# Side-chain preferences of a minibinder against an acyltransferase domain-containing protein

The target is an acyltransferase domain-containing protein from *Dactylosporangium sucinum*.

Target sequence: GMGADLPGLDEVRQHLDIHLGDRIDETQFAQSALFAVQVATFRQLEAWGLRPQYLGGHSIGELTAAYLAGVWDLEGACRIVEARGRLMSQAPAGGLMAALELSEDEVRPLLVEGRVGLAAVNGPRSVVVSGDADAVTELVQGRRAKLLKVSHAFHSHHLDGMLDEFRRVVASVPAREPVIGLYGDVTNP

Starting minibinder: MKRYIKVTLVNITMIFPLENRDIVKEKYEKAKEQVEKVVEKLYEEEDLLKALFSNSSASVEEIEED

The predicted pose of the binder on its target:
């Protein structure tokens, strides 16, 4: 089955499906898929005997890191992931993403608070940024970049006005002391 | 001063003691291969998912301890 390539993936997906509605959009699907793959990947490393001292993540990966560290049980984590995807899907349209051949250290000075943020760190010189279309376009000017039009800018200021509802959902989920150290600001996305 | 190995895969960062470097890099590369197969095989891929799951690699990073 599907779990043969990444064991545990189907179980996480099934649990998420309990919390997702019948009609989910591309943003909600992407958020749930990211969480499920992230959890299953970590569980595979665990099964091979790897035990990190610290966990961290970017974007939804921050929430996933908190779950993996033991802050929430799976039920609570799934509620938080559902809420994040739903709130992001309500963000104003018109975002742009760009994949760049830069390190995290090189791209951080180019980010503009409230307009363009770091969406992913995929390798030592492989990052993805997202935000307002004009800000992302300006950021990549004169650089090698692969541009993507997206329905929403997942890591931009477009979500600021909706964060209060998300925070209420997080607060409603019982939290525990982490059993793996958390690296960075993983509890306040 | 303690040193660690920091790896990032699928936007999750994992930090291990430096003495585990060889086994961590080995297993990291194996996991990366499995993830790439899952992304290509088990999900209908959107450009968004491909952008978020593109290349990952291991790195050594020195992190100061209290």
């Amino acid at each position: 089955g599907m779990g043969a390539d990444l064991p545990g993936l189907d179980e996480v997906r099934q649990h998420l499906d309990i919390h997702l509605g019948d009609r989910i959009d591309e943003t909600q699907f992407a958020q749930s898929a990211l969480f499920a793959v992230q959890v299953a990947t970590f569980r595979q490393l665990e099964a091979w005997g790897l035990r990190p001292q610290y966990l961290g993540g970017h974007s939804i990966g921050e929430l996933t890191a908190a779950y993996l560290a033991g802050v929430w049980d799976l039920e609570g984590a799934c509620r938080i992931v559902e809420a994040r995807g739903r709130l992001m899907s309500q963000a104003p349209a018109g975002g742009l993403m760009a994949a760049l051949e830069l390190s995290e250290d090189e791209v951080r000075p180019l980010l503009v608070e409230g307009r363009v943020g770091l969406a992913a760190v995929n390798g030592p010189r492989s990052v993805v940024v997202s935000g307002d279309a004009d800000a992302v376009t300006e950021l990549v000017q004169g650089r090698r970049a692969k541009l993507l039009k997206v329905s929403h800018a997942f890591h931009s200021h477009h979500l600021d006005g909706m964060l209060d509802e998300f925070r209420r959902v997080v607060a409603s989920v019982p939290a525990r002391e982490p059993v793996i150290g958390l690296y960075g600001d993983v509890t306040n996305p | 001063m303690k040193r660690y190995i920091k790896v990032t895969l699928v936007n999750i960062t994992m930090i291990f003691p430096l003495e585990n470097r060889d086994i961590v890099k080995e297993k990291y590369e194996k996991a990366k291969e499995q993830v790439e197969k899952v992304v290509e095989k088990l999900y209908e891929e959107e450009d968004l998912l491909k952008a978020l799951f593109s290349n990952s690699s291991a790195s050594v990073e020195e992190i100061e301890e209290d």

All structures and effects on binding described here are computed predictions, not measurements.

## The second helix and the paired strand

The first variant combines Ile15→Leu, Val24→Thr, Leu48→Arg and Leu49→Tyr, and is predicted to bind far worse than the starting design. Leu15 preserves backbone pairing with target Gln53 and Tyr54. In the binder's second helix, Arg48 gives up packing against target Ala30, Met97 and Phe154 for a salt bridge to Glu26, possibly a poor exchange. The starting design is retained.

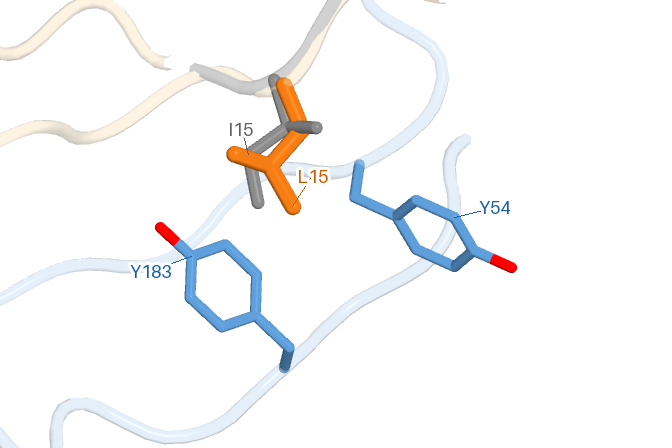
Ile15→Leu beside target Tyr54 and Tyr183, with the old side chain gray, the new one orange and target residues blue. Here and below, any dashes link polar atoms that lie close in one sampled model; a bond that most other predictions lack is treated as absent in the text.

With Thr13→Ile, Phe16→Tyr, Leu48→Asp and Asn55→Ala, the design is a better predicted binder. On the second strand, Ile13 extends its packing from target Gly56 to Gly57, His58 and Tyr183, while Tyr16 keeps the old ring's partners. Asp48 hydrogen-bonds to target Thr27 and Ser151, which may offset the like charge of Glu26 nearby. Ala55 rests against target Val128 and bonds through its backbone to Asn122. The contributions cannot be separated, and all four edits enter the best design so far.

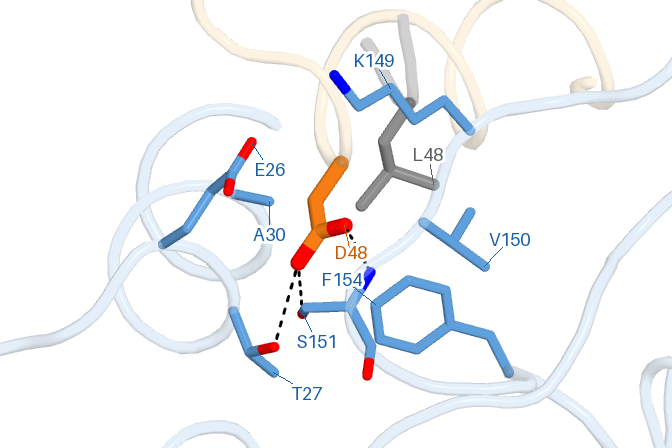
Leu48→Asp among target Glu26, Thr27, Ser151 and Phe154.

Adding Ile12→Tyr, Lys30→Arg and Val35→Leu gives a poorer predicted binder, and the edits are dropped. Tyr12 leaves target Gly61 and reaches Leu55, Ala65 and Leu68, while neighbouring Ile13 loses target His58, so the ring may be too bulky for the strand to sit as before. In the first helix, Arg30 stays on target Trp48 and Leu35 adds target Val37.

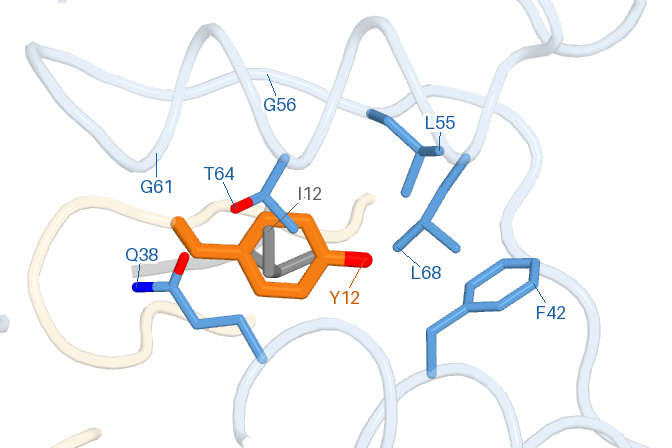
Ile12→Tyr with target Gln38, Leu55, Gly61, Thr64 and Leu68.

Ile13→Met, Met14→Ile and Ser57→Ala leave predicted binding about the same and are not kept. Met13 trades target His58 and Tyr183 for Asp185, and Ile14 trades target Leu45 for Phe42 and Leu55. Ala57 loses the hydrogen bonds to target Asn122. Backbone pairing with target Gly56 survives, perhaps explaining the tolerance.

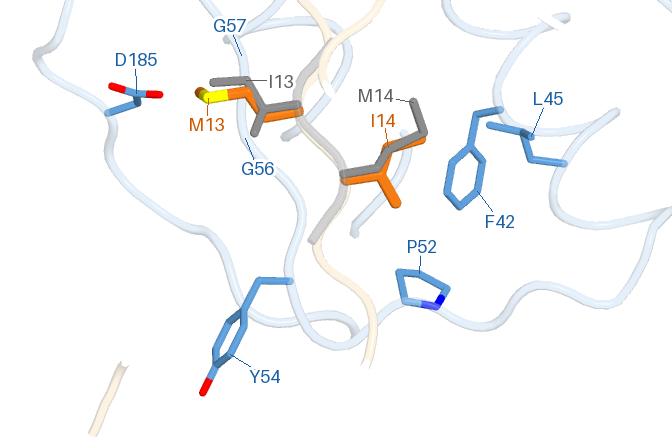
Ile13→Met and Met14→Ile with target Phe42, Leu45, Pro52, Gly56 and Asp185.

The variant with Lys6→Arg, Ile15→Ala and Leu49→Phe is also roughly level by the score, so the best design so far stands. Ala15 loses packing against target Tyr54 and Tyr183 but retains its backbone bonds, and Arg6 comes away from target Tyr183. Phe49 gains target Val37, which may compensate.

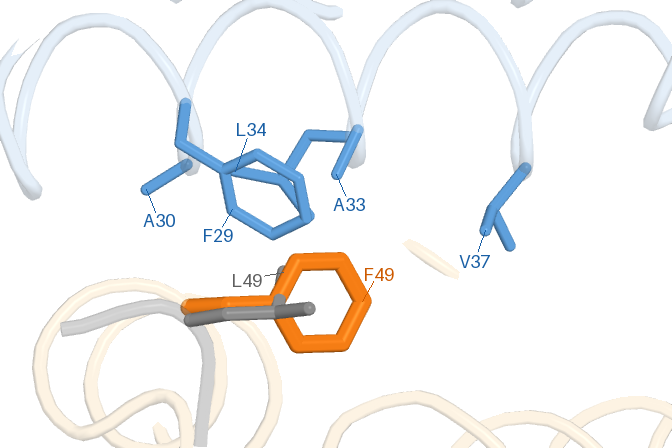
Leu49→Phe beside target Phe29, Ala30, Ala33, Leu34 and Val37.

## The flanks of the interface and the first helix

Tyr4→Trp, Ala55→Thr and Ser57→Asn make a variant that is inferior by the score and is set aside. Trp4, on the first strand, adds target Gln53, but Thr55 has no lasting contact, and neither it nor Asn57 hydrogen-bonds to target Asn122. Loosening this attachment is a plausible cost.

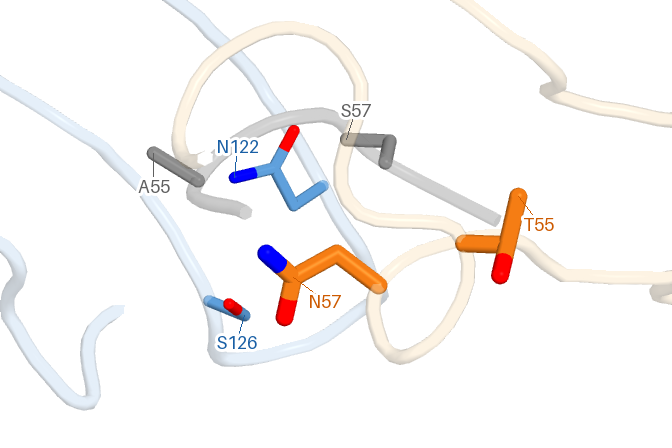
Ser57→Asn and Ala55→Thr near target Asn122 and Ser126, with the old binder superimposed on the new pose.

A variant carrying Pro17→Ile, Lys30→Ser and Gln34→Lys is a far poorer predicted binder and is discarded. It cannot be placed reliably on the target, so only the former contacts are known. Pro17 lies against target Gln53, both helix residues meet target Trp48, and Gln34 hydrogen-bonds to the backbone of target Asp5. Which change matters is unresolved.

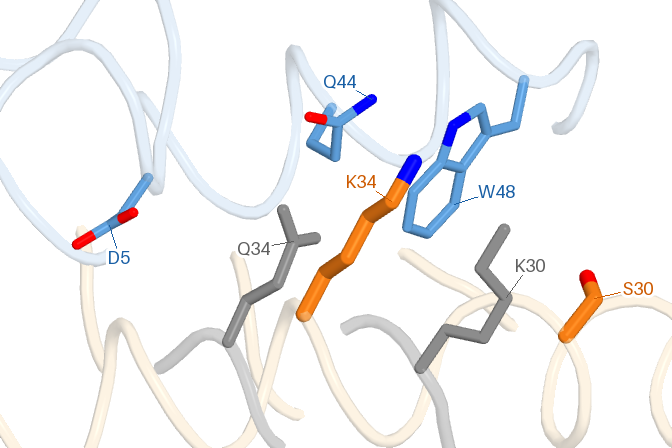
Gln34→Lys and Lys30→Ser near target Asp5, Gln44 and Trp48, with the variant superimposed on the earlier pose.

After Ile13→Ser, Tyr16→Glu, Ile23→Trp and Asp47→Gln, the design is predicted to bind worse, and none is retained. The small, polar Ser13 keeps only target Gly56, and neutral Gln47 cannot form the salt bridge to target Lys149. These losses appear to outweigh a hydrogen bond from Glu16 to the backbone of target Arg51 and the spread of Trp23 over target Trp48, Gly49 and Leu50.

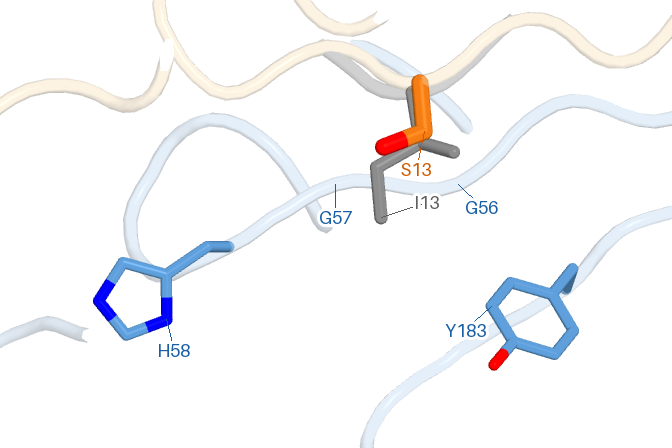
Ile13→Ser with target Gly56, Gly57, His58 and Tyr183.

Lys30→Phe, Lys41→Gln and Glu46→Gln yield a comparable predicted binder, which is not adopted. Phe30 lies on target Trp48 as lysine does, and Gln41 only grazes the target. In the loop between the helices, Gln46 keeps target Phe29 and removes a like charge near target Glu26, with no evident net benefit.

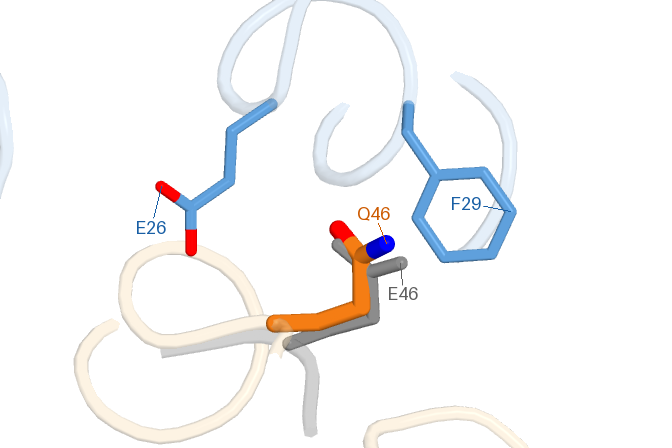
Glu46→Gln beside target Glu26 and Phe29.

Together, Val24→Leu, Gln34→Asp, Asp48→Tyr and Leu52→Ile are inferior by the score and are dropped. Leu24 still meets target Leu50, but Asp34 loses target Asp5 and Trp48. Tyr48 replaces hydrogen bonds to target Thr27 and Ser151 with the nonpolar contacts of the original leucine, and Ile52 moves from target Leu34 and Phe154 to Met97 and Asn122. The missing hydrogen bonds may contribute to the decline.

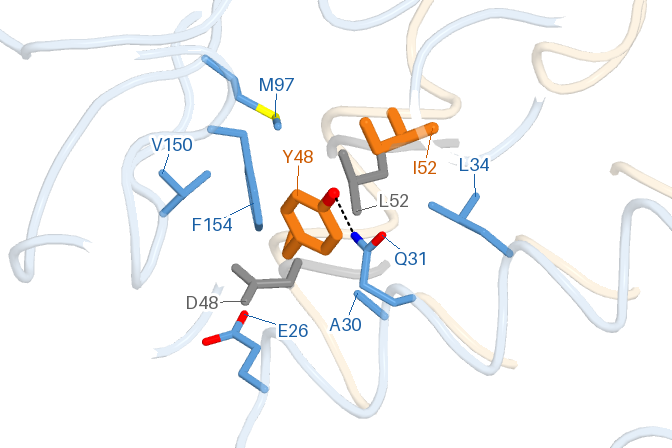
Asp48→Tyr and Leu52→Ile among target Glu26, Ala30, Leu34, Met97 and Phe154.

## The strand edge and its neighbouring helices

Asn11→Leu, Ala51→Leu and Ser56→Thr produce a variant predicted to bind far worse, and it is not pursued. Its placement is too uncertain to assign contacts. In the best design so far, Asn11 in the loop between the strands pairs with the backbone of target His58, Ala51 touches target Leu148, and Ser56 bonds to target Asn122. An altered turn or crowding by the larger side chains could be responsible.

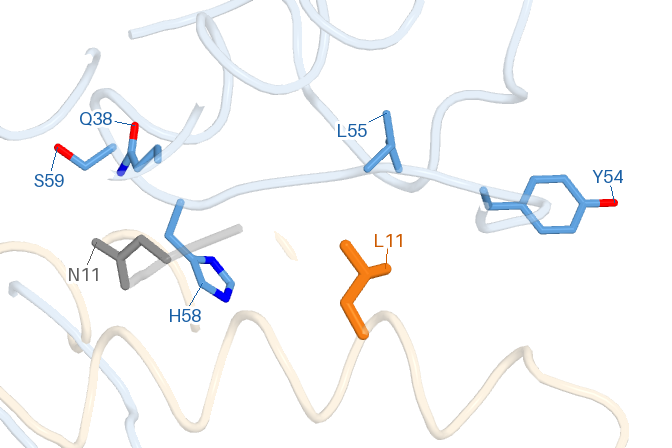
Asn11→Leu near target Gln38, His58 and Ser59, with the variant superimposed on the earlier pose.

Predicted binding is essentially unchanged by Ile15→Val, Tyr16→Trp and Val38→Ile, which are not carried forward. Val15 retains the pairing and packing of isoleucine. Trp16 covers target Leu50, Arg51 and Pro52 and adds a hydrogen bond to the Arg51 backbone, while Ile38 meets target Met2, Leu6 and Leu9. These sites seem to accept conservative changes.

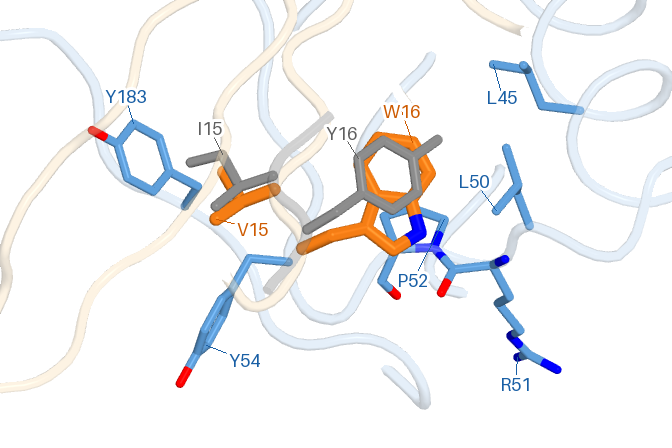
Ile15→Val and Tyr16→Trp with target Leu50, Arg51, Pro52, Tyr54 and Tyr183.

The combination of Ile12→Pro, Ile15→Ala, Val35→Tyr and Asp48→Glu is far inferior by the score and is discarded. Pro12 still touches target Gln38 and Thr64, but adjacent Asn11 loses its backbone bond to target His58, suggesting that proline distorts the start of the strand. Tyr35 only brushes target Leu6 and Thr41, where valine packs. Glu48 keeps target Thr27 but loses Ser151 and Phe154, so charge alone does not reproduce aspartate's contacts. Ala15, tolerated earlier, is a less likely cause.

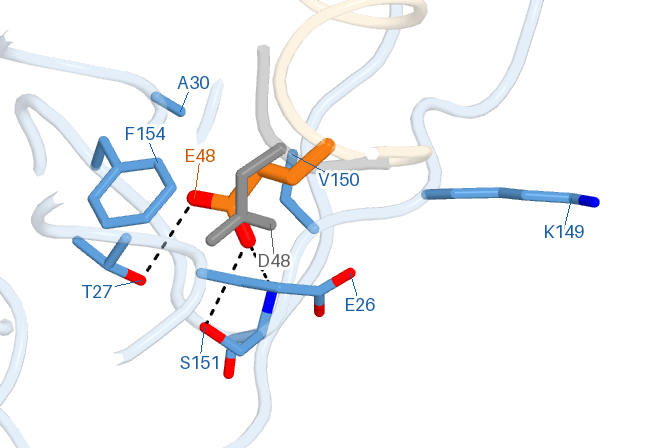
Asp48→Glu among target Glu26, Thr27, Ser151 and Phe154.

Tyr16→Ile, Lys27→Gln, Ala31→Tyr and Leu52→Ala give a much poorer predicted binder, again not retained. Where Ala31 sits against target Leu45, tyrosine meets target Leu6, Thr41, Gln44 and Trp48, and the binder shifts, possibly to accommodate the ring. Ile16 and Gln27 both lose target Leu50, and the short Ala52 no longer reaches target Leu34 or Phe154.

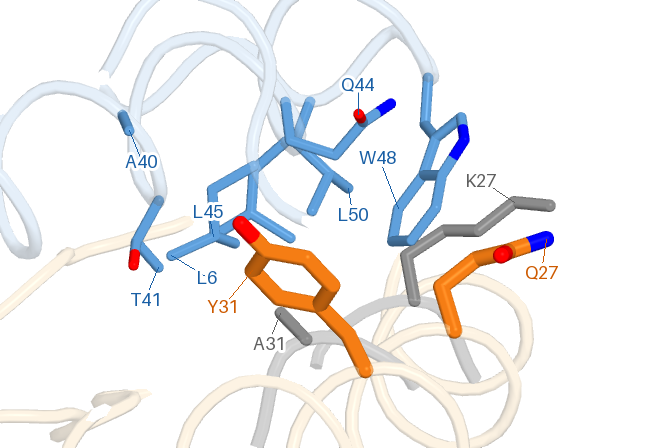
Ala31→Tyr and Lys27→Gln with target Leu6, Thr41, Gln44, Leu45, Trp48 and Leu50.

## The connecting loops and the surface around target Gln38

With Tyr16→Phe, Asp47→Ser and Ser57→Pro, the variant is predicted to bind worse and is set aside. Phe16 has the same partners as tyrosine, which points tentatively to the loop edits. Ser47 gains a side-chain hydrogen bond to target Glu26 but loses the salt bridge to Lys149, and Pro57 touches target Asn122 without hydrogen-bonding to it.

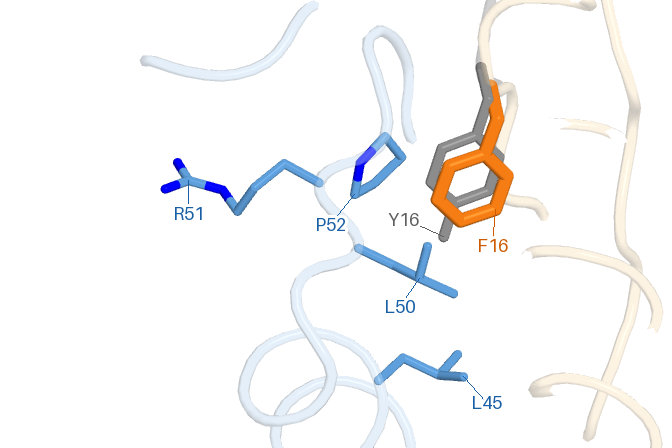
Tyr16→Phe beside target Leu45, Leu50, Arg51 and Pro52.

Lys6→Arg, Pro17→Asp and Leu52→Ile result in a poorer predicted binder, leaving the best design so far in place. Arg6 adds a hydrogen bond to target Tyr183, Asp17 largely withdraws from target Gln53, and Ile52 keeps target Leu34 and Phe154. These modest changes explain little, although binder Asp47 also loses its salt bridge to target Lys149.

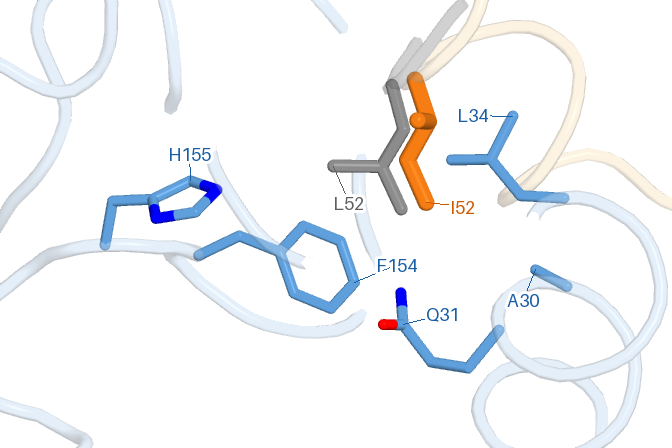
Leu52→Ile among target Ala30, Gln31, Leu34, Phe154 and His155.

The variant with Ile12→Leu, Asp47→Ser and Ser54→Glu is superior by the score and becomes the best design so far. Leu12 keeps target Gln38 and Thr64 and exchanges Gly61 for Ala65 and Leu68. Tyrosine also reaches these residues, so any advantage of leucine presumably lies in its smaller, aliphatic shape. Glu54 leaves target Leu148 for a salt bridge with Lys146. Ser47 again loses the bridge to target Lys149, but binder Glu46 now forms one, which may explain why serine is tolerated here.

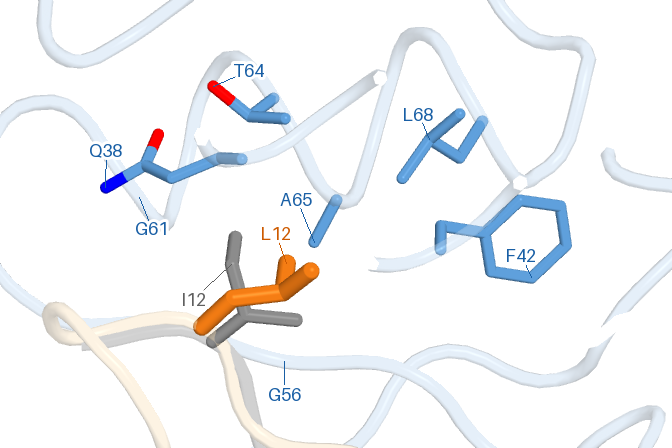
Ile12→Leu with target Gln38, Gly61, Thr64, Ala65 and Leu68.

On this background, Asn11→Gln, Ile15→Met and Lys27→Phe give a design predicted to bind much worse, and the edits are dropped. Phe27 keeps target Trp48 and Leu50, but Gln11 loses backbone pairing with target His58, and Met15 loses it with target Gln53 and Tyr54. The strand appears to loosen at both ends, though neither edit can be singled out.

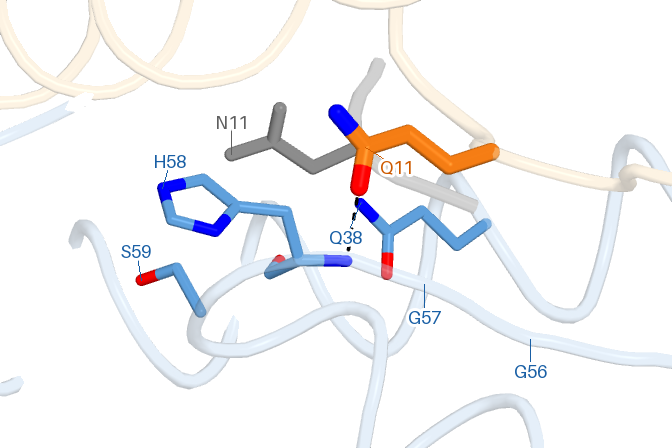
Asn11→Gln near target Gln38, Gly56, Gly57, His58 and Ser59.

## The interface as a whole

The overall best design carries Ile12→Leu, Thr13→Ile, Phe16→Tyr, Asp47→Ser, Leu48→Asp, Ser54→Glu and Asn55→Ala. It is a far better predicted binder than the starting design, and its interface is modelled with confidence.

Final minibinder: MKRYIKVTLVNLIMIYPLENRDIVKEKYEKAKEQVEKVVEKLYEEESDLKALFEASSASVEEIEED

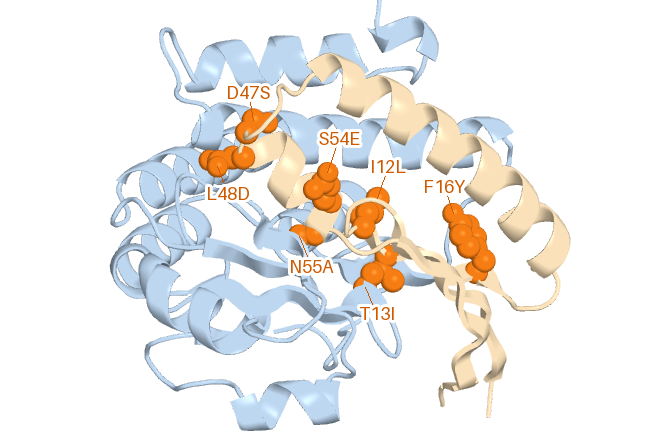
The final complex, with the target pale blue, the binder pale orange and side chains that differ from the start as orange spheres.

Because every variant combines edits, preferences at single positions remain inferences. The predictions favor a binder whose residues 11, 13 and 15 pair with the target backbone at His58, Gly56, and Gln53 and Tyr54, respectively. Along this segment they favor Asn11, leucine at 12 facing target Thr64 and Leu68, a sizeable hydrophobic residue at 13, and an aromatic ring at 16 over target Leu50 to Pro52.

In the binder's first helix, compact Ala31 and Val35 suit the target surface at Thr41 and Leu45. In the second, the predictions favor Asp48 bonded to target Thr27 and Ser151, a hydrophobic residue at 49 and leucine at 52 against target Leu34, and a small Ala55 beside target Asn122 and Val128. Acidic side chains at binder position 54 and at 46 or 47 complement target Lys146 and Lys149.

The predictions argue against replacing binder Asn11, placing proline or tyrosine at 12, enlarging 31 or 35, and giving up the hydrogen bonds of Gln34 or Asp48.